Designing a small helical binder for an archaeal DUF2958 domain

The site on this target, a DUF2958 domain-containing protein from Archaea, poses a mixed chemical problem. Much of it is loop, where greasy side chains lie among serine, proline and backbone polar groups, with lysine and arginine nearby. A binder has to cover the nonpolar surface without stranding polar groups that would otherwise bond to water. Nothing here has been assayed: the structures and all effects on binding are a model's predictions.

The target sequence is MSRKFCDLSSKDLALLPALTFDHSCIGQEIIFMHLYNKKGMNWYLAEYGPISKRFFGFFENKTDGLTSGQCRYEEILAWAKKGPDWEPLIDESWRPVAAGEIPILVEYIKLMILQPDLT

The starting design, a minibinder of 90 residues, is MTRKEKEKLAKKTIKDFKEFVKNLPVDELSEEYVFEIDKFATTFNVIEVKIVKNGKKLNDELLKEIVDFANDFMDFMKKFNKYLEEKEKQ

Structure prediction before any mutation:
């Protein structure tokens, strides 16, 4: 049974490098953590700021499709309030991999590089 | 620096950084400084994991990492304190 996002400690989150200002090589960003829920949402997290409490990554849901940018820790946590099927869970089988090597992200990353204002 | 001096600096720095973060008025700070402090906090958390894994004894490599962190943090604090002083004048 996968651990819940809310059970991550600061030591767990230290796996992710700190937030940066420049993502000009976003396809080379390493996705260190993958979260999912039973409603088909996915979070592909690359960076975390322990002081700012923000992640940088890619976010997928069935309504909006794929987006990217910063997301607050509290915003991810809040999905659990919609019910147990919405609870963000840690993908325990995940191994760090470059965003550009993740098939679902590849097309989106190409569009970001071409038109960064869409994100 | 002697090893004894490095250990003293390391112990002081760990204590000082924890106090710094505990008292930090994040909501009042410019985002650029918050992100810079994020970098120090990430490095510090990695160092703490390494300390726990090594038991309590600091090998030379880990001690060097902590001393390097201390020197970088002291340099940052000079800049950050000037920022706070200028902010207070506004």
């Amino acid at each position: 049974m996968s651990r819940k996002f809310c059970d991550l400690s600061s030591k767990d989150l230290a796996l992710l490098p700190a937030l940066t200002f420049d993502h000009s090589c976003i396809g080379q960003e390493i996705i260190f953590m993958h979260l999912y829920n039973k409603k088909g949402m996915n979070w592909y997290l690359a960076e975390y700021g322990p002081i700012s409490k923000r992640f940088f990554g890619f976010f997928e849901n069935k309504t909006d499709g794929l987006t990217s940018g910063q997301c607050r820790y509290e915003e991810i946590l809040a999905w659990a309030k919609k019910g147990p099927d919405w609870e963000p869970l840690i993908d325990e089988s995940w191994r760090p991999v470059a965003a550009g090597e993740i098939p679902i992200l590849v097309e989106y990353i190409k569009l970001m590089i071409l038109q960064p204002d869409l994100t | 620096m002697t090893r004894k001096e490095k250990e003293k600096l390391a112990k002081k720095t760990i204590k000082d950084f924890k106090e710094f973060v505990k008292n930090l008025p994040v909501d009042e700070l410019s985002e650029e400084y918050v992100f810079e402090i994020d970098k120090f906090a990430t490095t510090f958390n990695v160092i703490e994991v390494k300390i726990v894994k090594n038991g309590k004894k600091l090998n030379d490599e880990l001690l060097k990492e902590i001393v390097d962190f201390a020197n970088d943090f002291m340099d940052f604090m000079k800049k950050f304190n000037k920022y706070l002083e200028e902010k207070e004048k506004q």

At the outset, the binder's second helix supplies most of the interface. Its V34, I37 and A41, with V21 from the first helix and V26 from a loop, gather around target I51. Binder D38 hydrogen-bonds to the backbone of target I51 and S52 and to the serine itself. Binder F35 rests on target L19, F21 and S52, and binder E31 forms a salt bridge with target R54. Farther along, binder T42 meets target P17 and binder V49 meets target K11. Each step edits the parent sequence, the best binder so far, and is judged against it.

Step 1 makes P25→E, F35→E and D60→P, and the variant is predicted to bind more weakly. Binder positions 25 and 60 have no lasting target contact before or after. E35 lies against target T20 and F21 but gives up L19 and S52, and the salt bridge to target R54 goes too. A carboxylate is probably a poor cover for this greasy patch, although proline may also disturb the third helix.

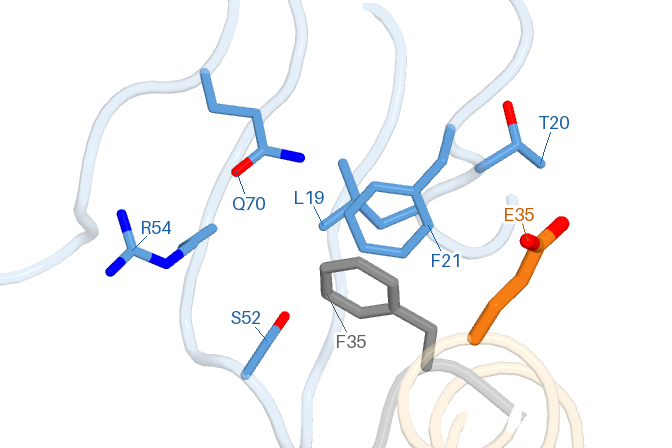
F35→E beside target L19, F21, S52 and R54, with the old side chain gray, the new one orange and target residues blue. These views use one predicted model apiece and draw its polar contacts as dashes; the description keeps to bonds found in a majority of the models.

Step 2 combines V21→M, E32→W and A41→Y, and predicted binding is weaker. The binder adopts a different pose. M21 loses target I51, W32 finds no steady partner, and Y41 trades target P50 and I51 for packing and a backbone hydrogen bond at A14. The ring may not fit where alanine sat.

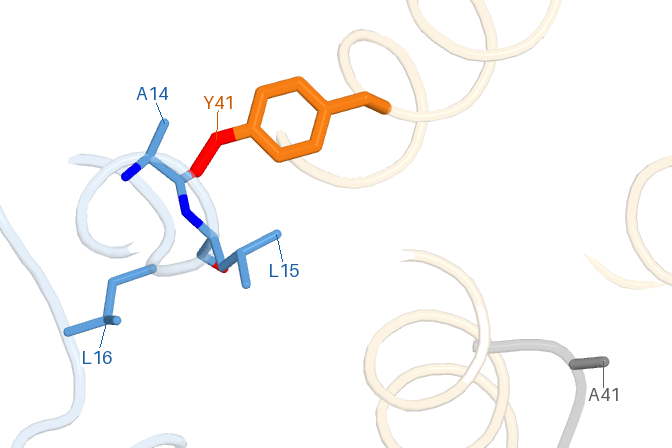
A41→Y near target A14, L15 and L16, with the old binder laid onto the new pose.

With V34→L and K39→F, step 3 is predicted to bind more weakly. F39 settles against target A18, which lysine only grazed, but L34 hardly reaches target I51 and S52, and binder F35 loses S52. Leucine branches farther from the backbone than valine, so it may fit less snugly despite being larger.

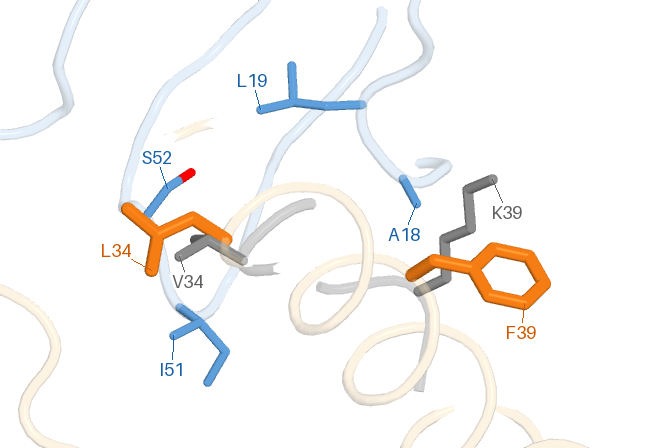
V34→L and K39→F with target A18, L19, I51 and S52.

Step 4 pairs F35→T with A41→W and is predicted to bind far more weakly. The model cannot place the binder reliably, so only the old contacts can guide us. Threonine takes the ring off target L19 and F21, while tryptophan likely crowds target P50 and I51.

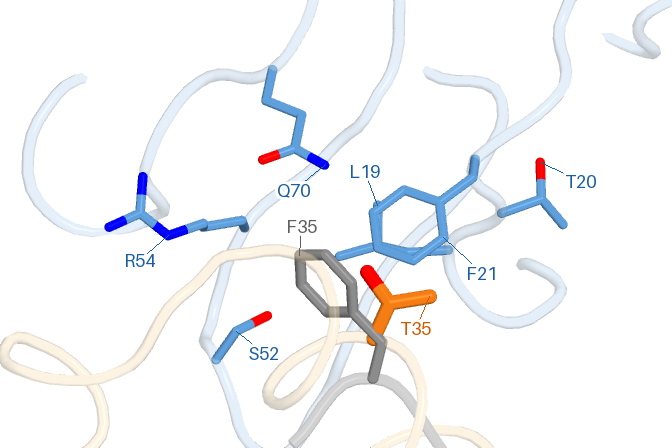
F35→T with target L19, F21, S52 and R54.

E32→I and N45→R, in step 5, weaken predicted binding. Binder position 32 still has no steady contact. N45 only brushed the target, whereas R45 bonds to the backbone of target L15 and lies on P17, in a changed pose. New contacts evidently need not improve the whole interface.

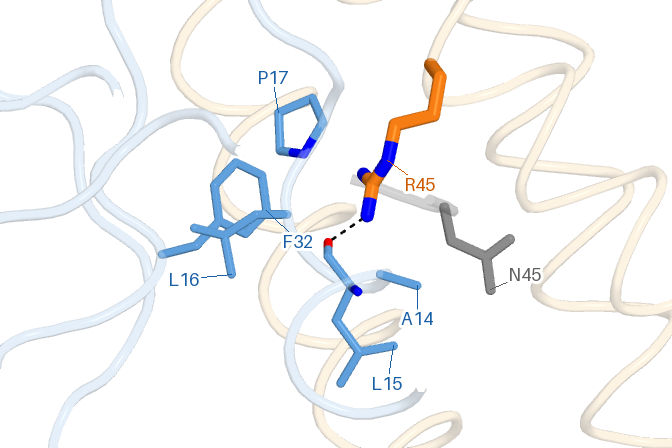
N45→R near target A14, L15 and P17, with the old binder laid onto the new pose.

Step 6 brings V34→S, I37→W and V49→Q, and the binder is expected to bind much more weakly. No dependable pose emerges. All three edits replace branched nonpolar side chains, at target I51 or K11, with polar or bulky ones, and any could be responsible.

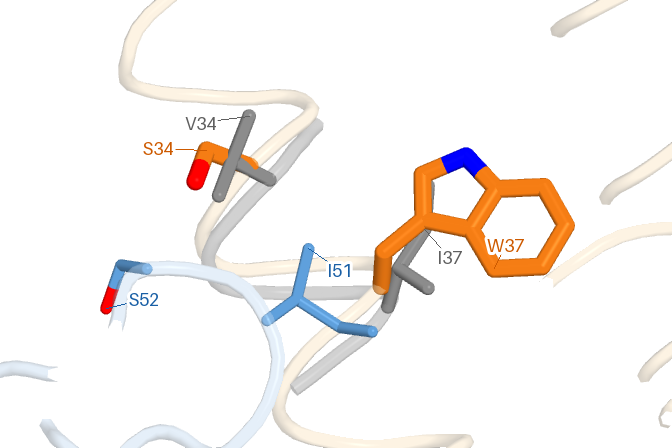
V34→S and I37→W beside target I51 and S52.

In step 7, F35→M and A41→I give far weaker predicted binding. The placement is again uncertain. Both new residues are hydrophobic, which suggests that shape matters: methionine lacks a flat face for target L19 and F21, and isoleucine needs more room at target P50 than alanine does.

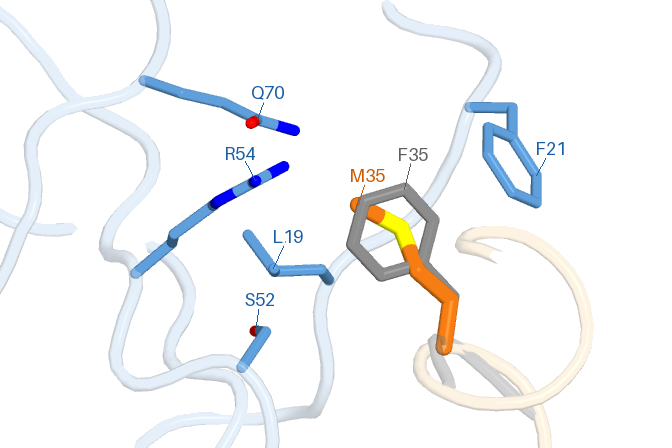
F35→M with target L19, F21, S52 and R54.

Step 8, E31→M with F35→W, is predicted to bind much more weakly. It yields no trustworthy complex. Methionine cannot keep the salt bridge to target R54, and tryptophan may be too broad for the patch at target L19 and F21.

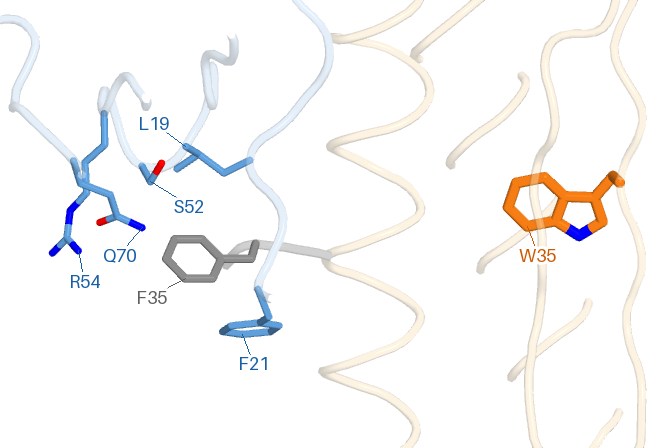
F35→W near target L19, F21 and R54, with the variant laid onto the earlier design's pose.

Step 9 makes E31→D, V46→K and E48→D, and this design is predicted to bind more tightly. V46 scarcely met target A14, but K46 donates a hydrogen bond to its backbone. Binder D38 also gains packing on target S52. D48, like the glutamate before it, has no steady contact, and D31 loses the salt bridge to target R54, so that bridge appears dispensable. The lysine's bond is a plausible source of the gain, though it is not isolated. All three edits enter the parent sequence.

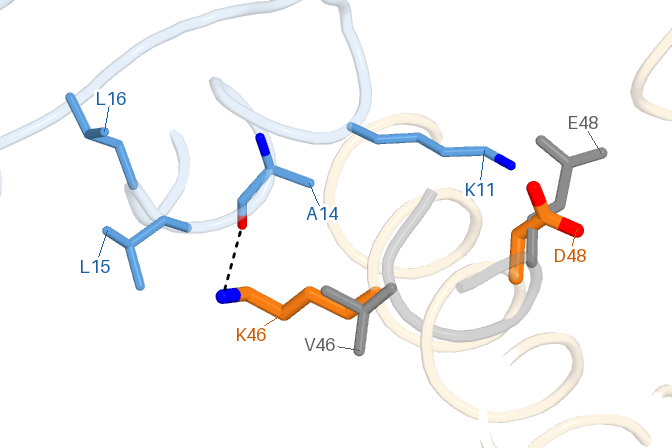
V46→K and E48→D with target K11, A14, L15 and L16.

For step 10 the edits are F35→Y, A41→N and V49→L, and predicted binding is far weaker. No pose is reliable. Tyrosine keeps a ring for target L19 and F21, but asparagine brings a larger, polar group to target P50 and I51, and leucine changes the shape offered to target K11. Their effects cannot be separated.

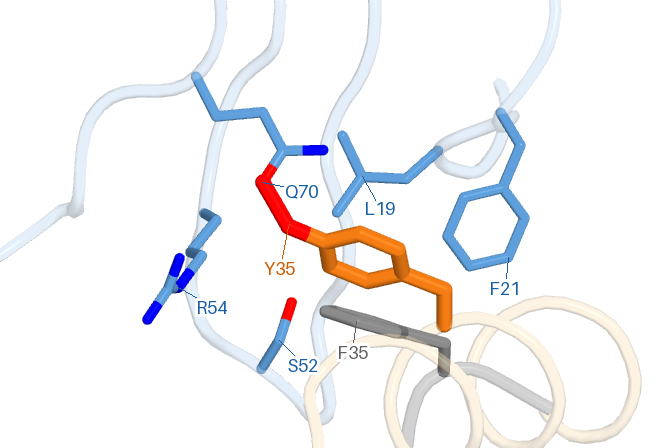
F35→Y with target L19, F21, S52 and R54.

Step 11 joins V21→M to V52→A and is predicted to bind far more weakly. This time M21 stays on target I51, joined by binder L24, but K46 loses its bond to target A14. Binder position 52 has no steady target contact either way. The contacts do not readily explain so large a drop.

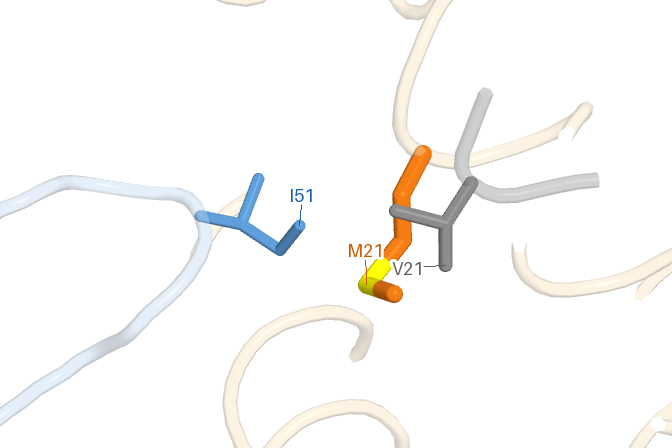
V21→M beside target I51.

V34→W, D38→W and T42→M make up step 12, which is expected to bind much more weakly. The model finds no convincing arrangement. Aspartate's carboxylate accepts hydrogen bonds from the target loop at I51 and S52, a job tryptophan cannot do. Extra bulk at binder positions 34 and 42 may compound the loss.

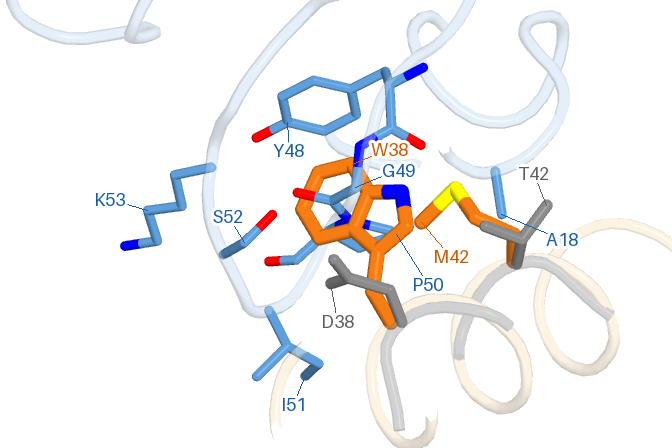
D38→W and T42→M near target A18, P50, I51 and S52, with the variant laid onto the earlier design's pose.

Step 13 tests V34→T, F35→Y and T42→R, giving much weaker predicted binding. The pose is unresolved. Threonine keeps valine's shape but brings a hydroxyl toward target I51, and arginine puts a long charged chain where a short one met target P17 and A18. The tyrosine's own effect remains unclear.

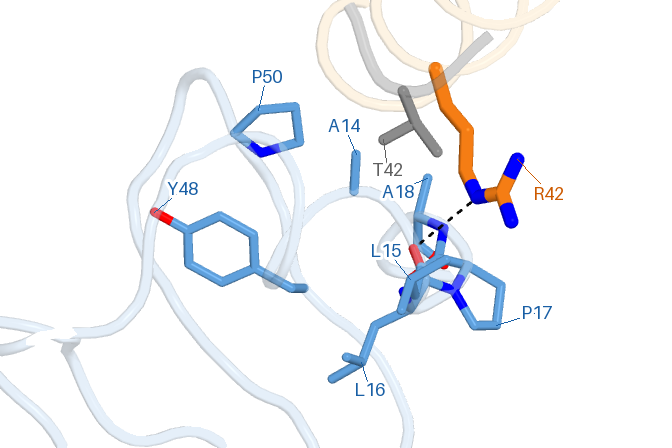
T42→R with target A14, P17, A18, Y48 and P50.

After I37→R and V49→T in step 14, the binder is predicted to bind far more weakly. It has no credible placement. Arginine probably suits the greasy target I51 poorly, and threonine makes the contact with target K11 more polar.

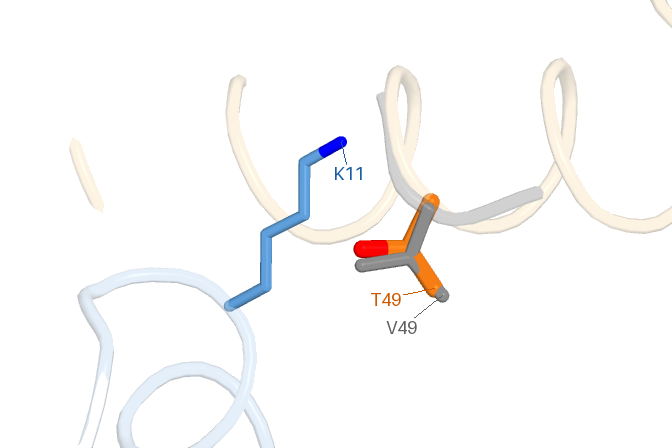
V49→T beside target K11, with the variant laid onto the earlier design's pose.

Step 15 makes V21→L and K39→R, and modelled binding is weaker. R39 now rests on target A18, but L21 only skims target I51 and K46 loses its backbone bond to target A14. As in step 3, added contact at A18 seems not to repay losses elsewhere.

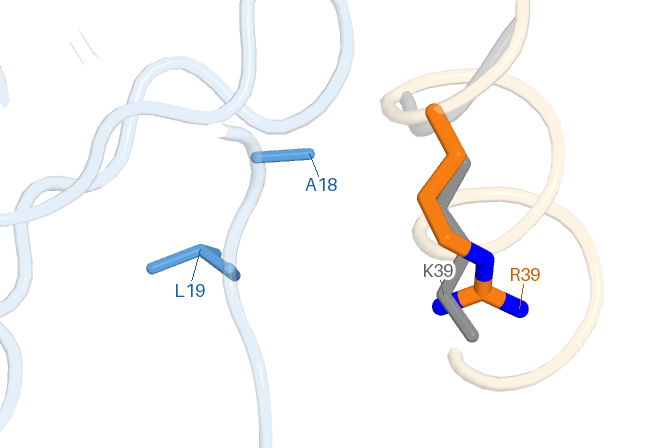
K39→R beside target A18 and L19.

Step 16 pairs F35→Y with K46→R, and the result is predicted to bind more tightly. Y35 keeps the ring on target L19, F21 and S52, though it drops the contact that F35 had with R54 in the parent sequence. R46 packs against target A14 and bonds to the backbone of both A14 and L15. Arginine's broad guanidinium group can reach neighboring carbonyls together, which may explain the gain. Tyrosine is at least tolerated here, hinting that its companion edits caused the losses in steps 10 and 13. Both edits join the parent sequence.

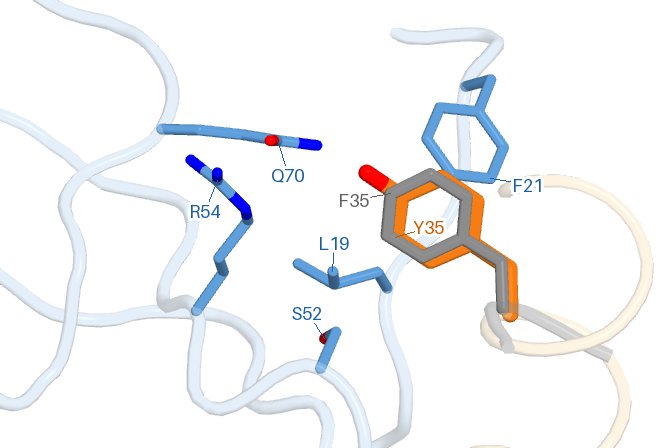
F35→Y with target L19, F21, S52, R54 and Q70.

With D38→Q, A41→L and R46→D, step 17 is predicted to bind far more weakly. No reliable pose remains. Glutamine changes the reach and charge of the group bonded to target I51 and S52, leucine may crowd target P50, and aspartate cannot donate hydrogen bonds to the carbonyls of target A14 and L15.

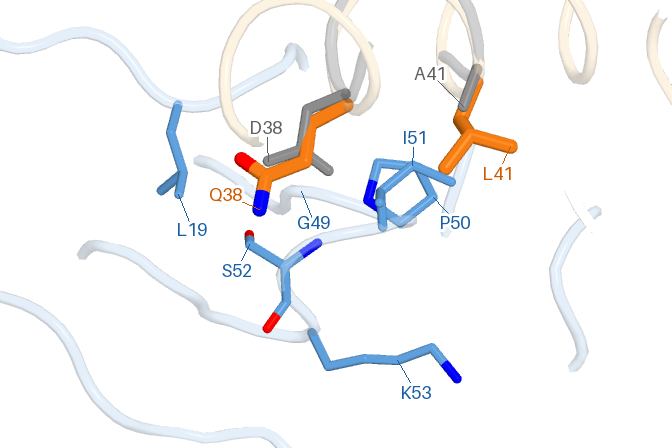
D38→Q and A41→L near target G49, P50, I51 and S52, with the variant laid onto the earlier design's pose.

Step 18 introduces V34→F and T42→R, and predicted binding becomes much weaker. The binder's position is uncertain. V34 fitted against target I51 and S52, while T42 lay lightly against several target residues, including P17, Y48 and P50. Either spot may lack room for a large side chain.

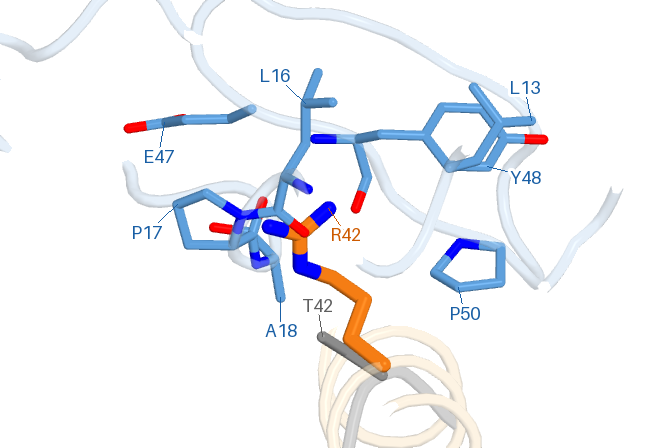
T42→R near target P17, A18, Y48 and P50, with the variant laid onto the earlier design's pose.

In step 19, L24→I and V49→A give a variant predicted to bind far more weakly. I24 grazes target I51 as leucine did, and A49 still meets target K11. Binder Y35 gains a hydrogen bond to target Q70 but leaves S52, and binder V34 loses target I51. Looser packing around that loop may contribute, though the size of the drop is hard to explain from contacts.

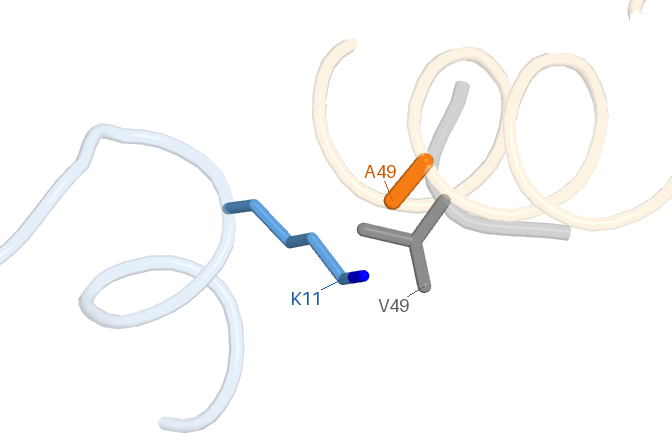
V49→A beside target K11.

The best design overall comes from step 16 and differs from the start by E31→D, F35→Y, V46→R and E48→D. It is predicted to bind far more tightly than the starting design, with a confidently modelled interface.

Its sequence is MTRKEKEKLAKKTIKDFKEFVKNLPVDELSDEYVYEIDKFATTFNRIDVKIVKNGKKLNDELLKEIVDFANDFMDFMKKFNKYLEEKEKQ

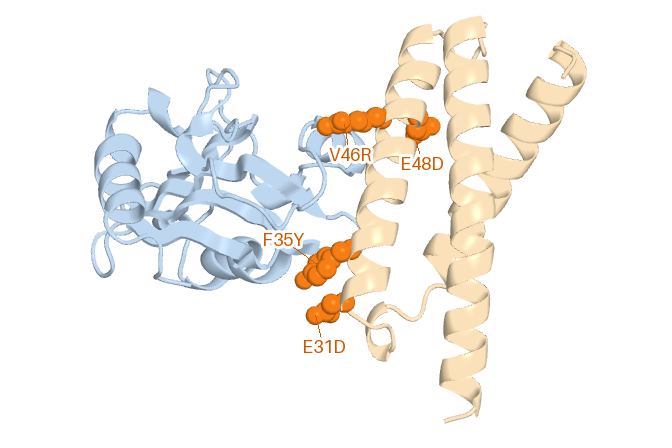
The final complex, with the target pale blue, the binder pale orange and side chains that differ from the start as orange spheres.

Since edits always came in groups, the preferences at single positions are inferences. The predictions favor a close nonpolar collar around target I51, made of binder V21, V26, V34, I37 and a small A41, with D38 hydrogen-bonding to the same loop. They favor phenylalanine or tyrosine at binder position 35 over target L19 and F21, and a long, positively charged donor at position 46, with arginine reaching the backbone of target A14 and L15. Binder T42 and V49 are best left as they are, while the salt bridge to target R54 appears optional. The predictions argue against extra bulk at binder positions 34, 41 and 42, polar groups in the collar, replacing D38, and new contacts at the rim that come at the expense of the fit around target I51.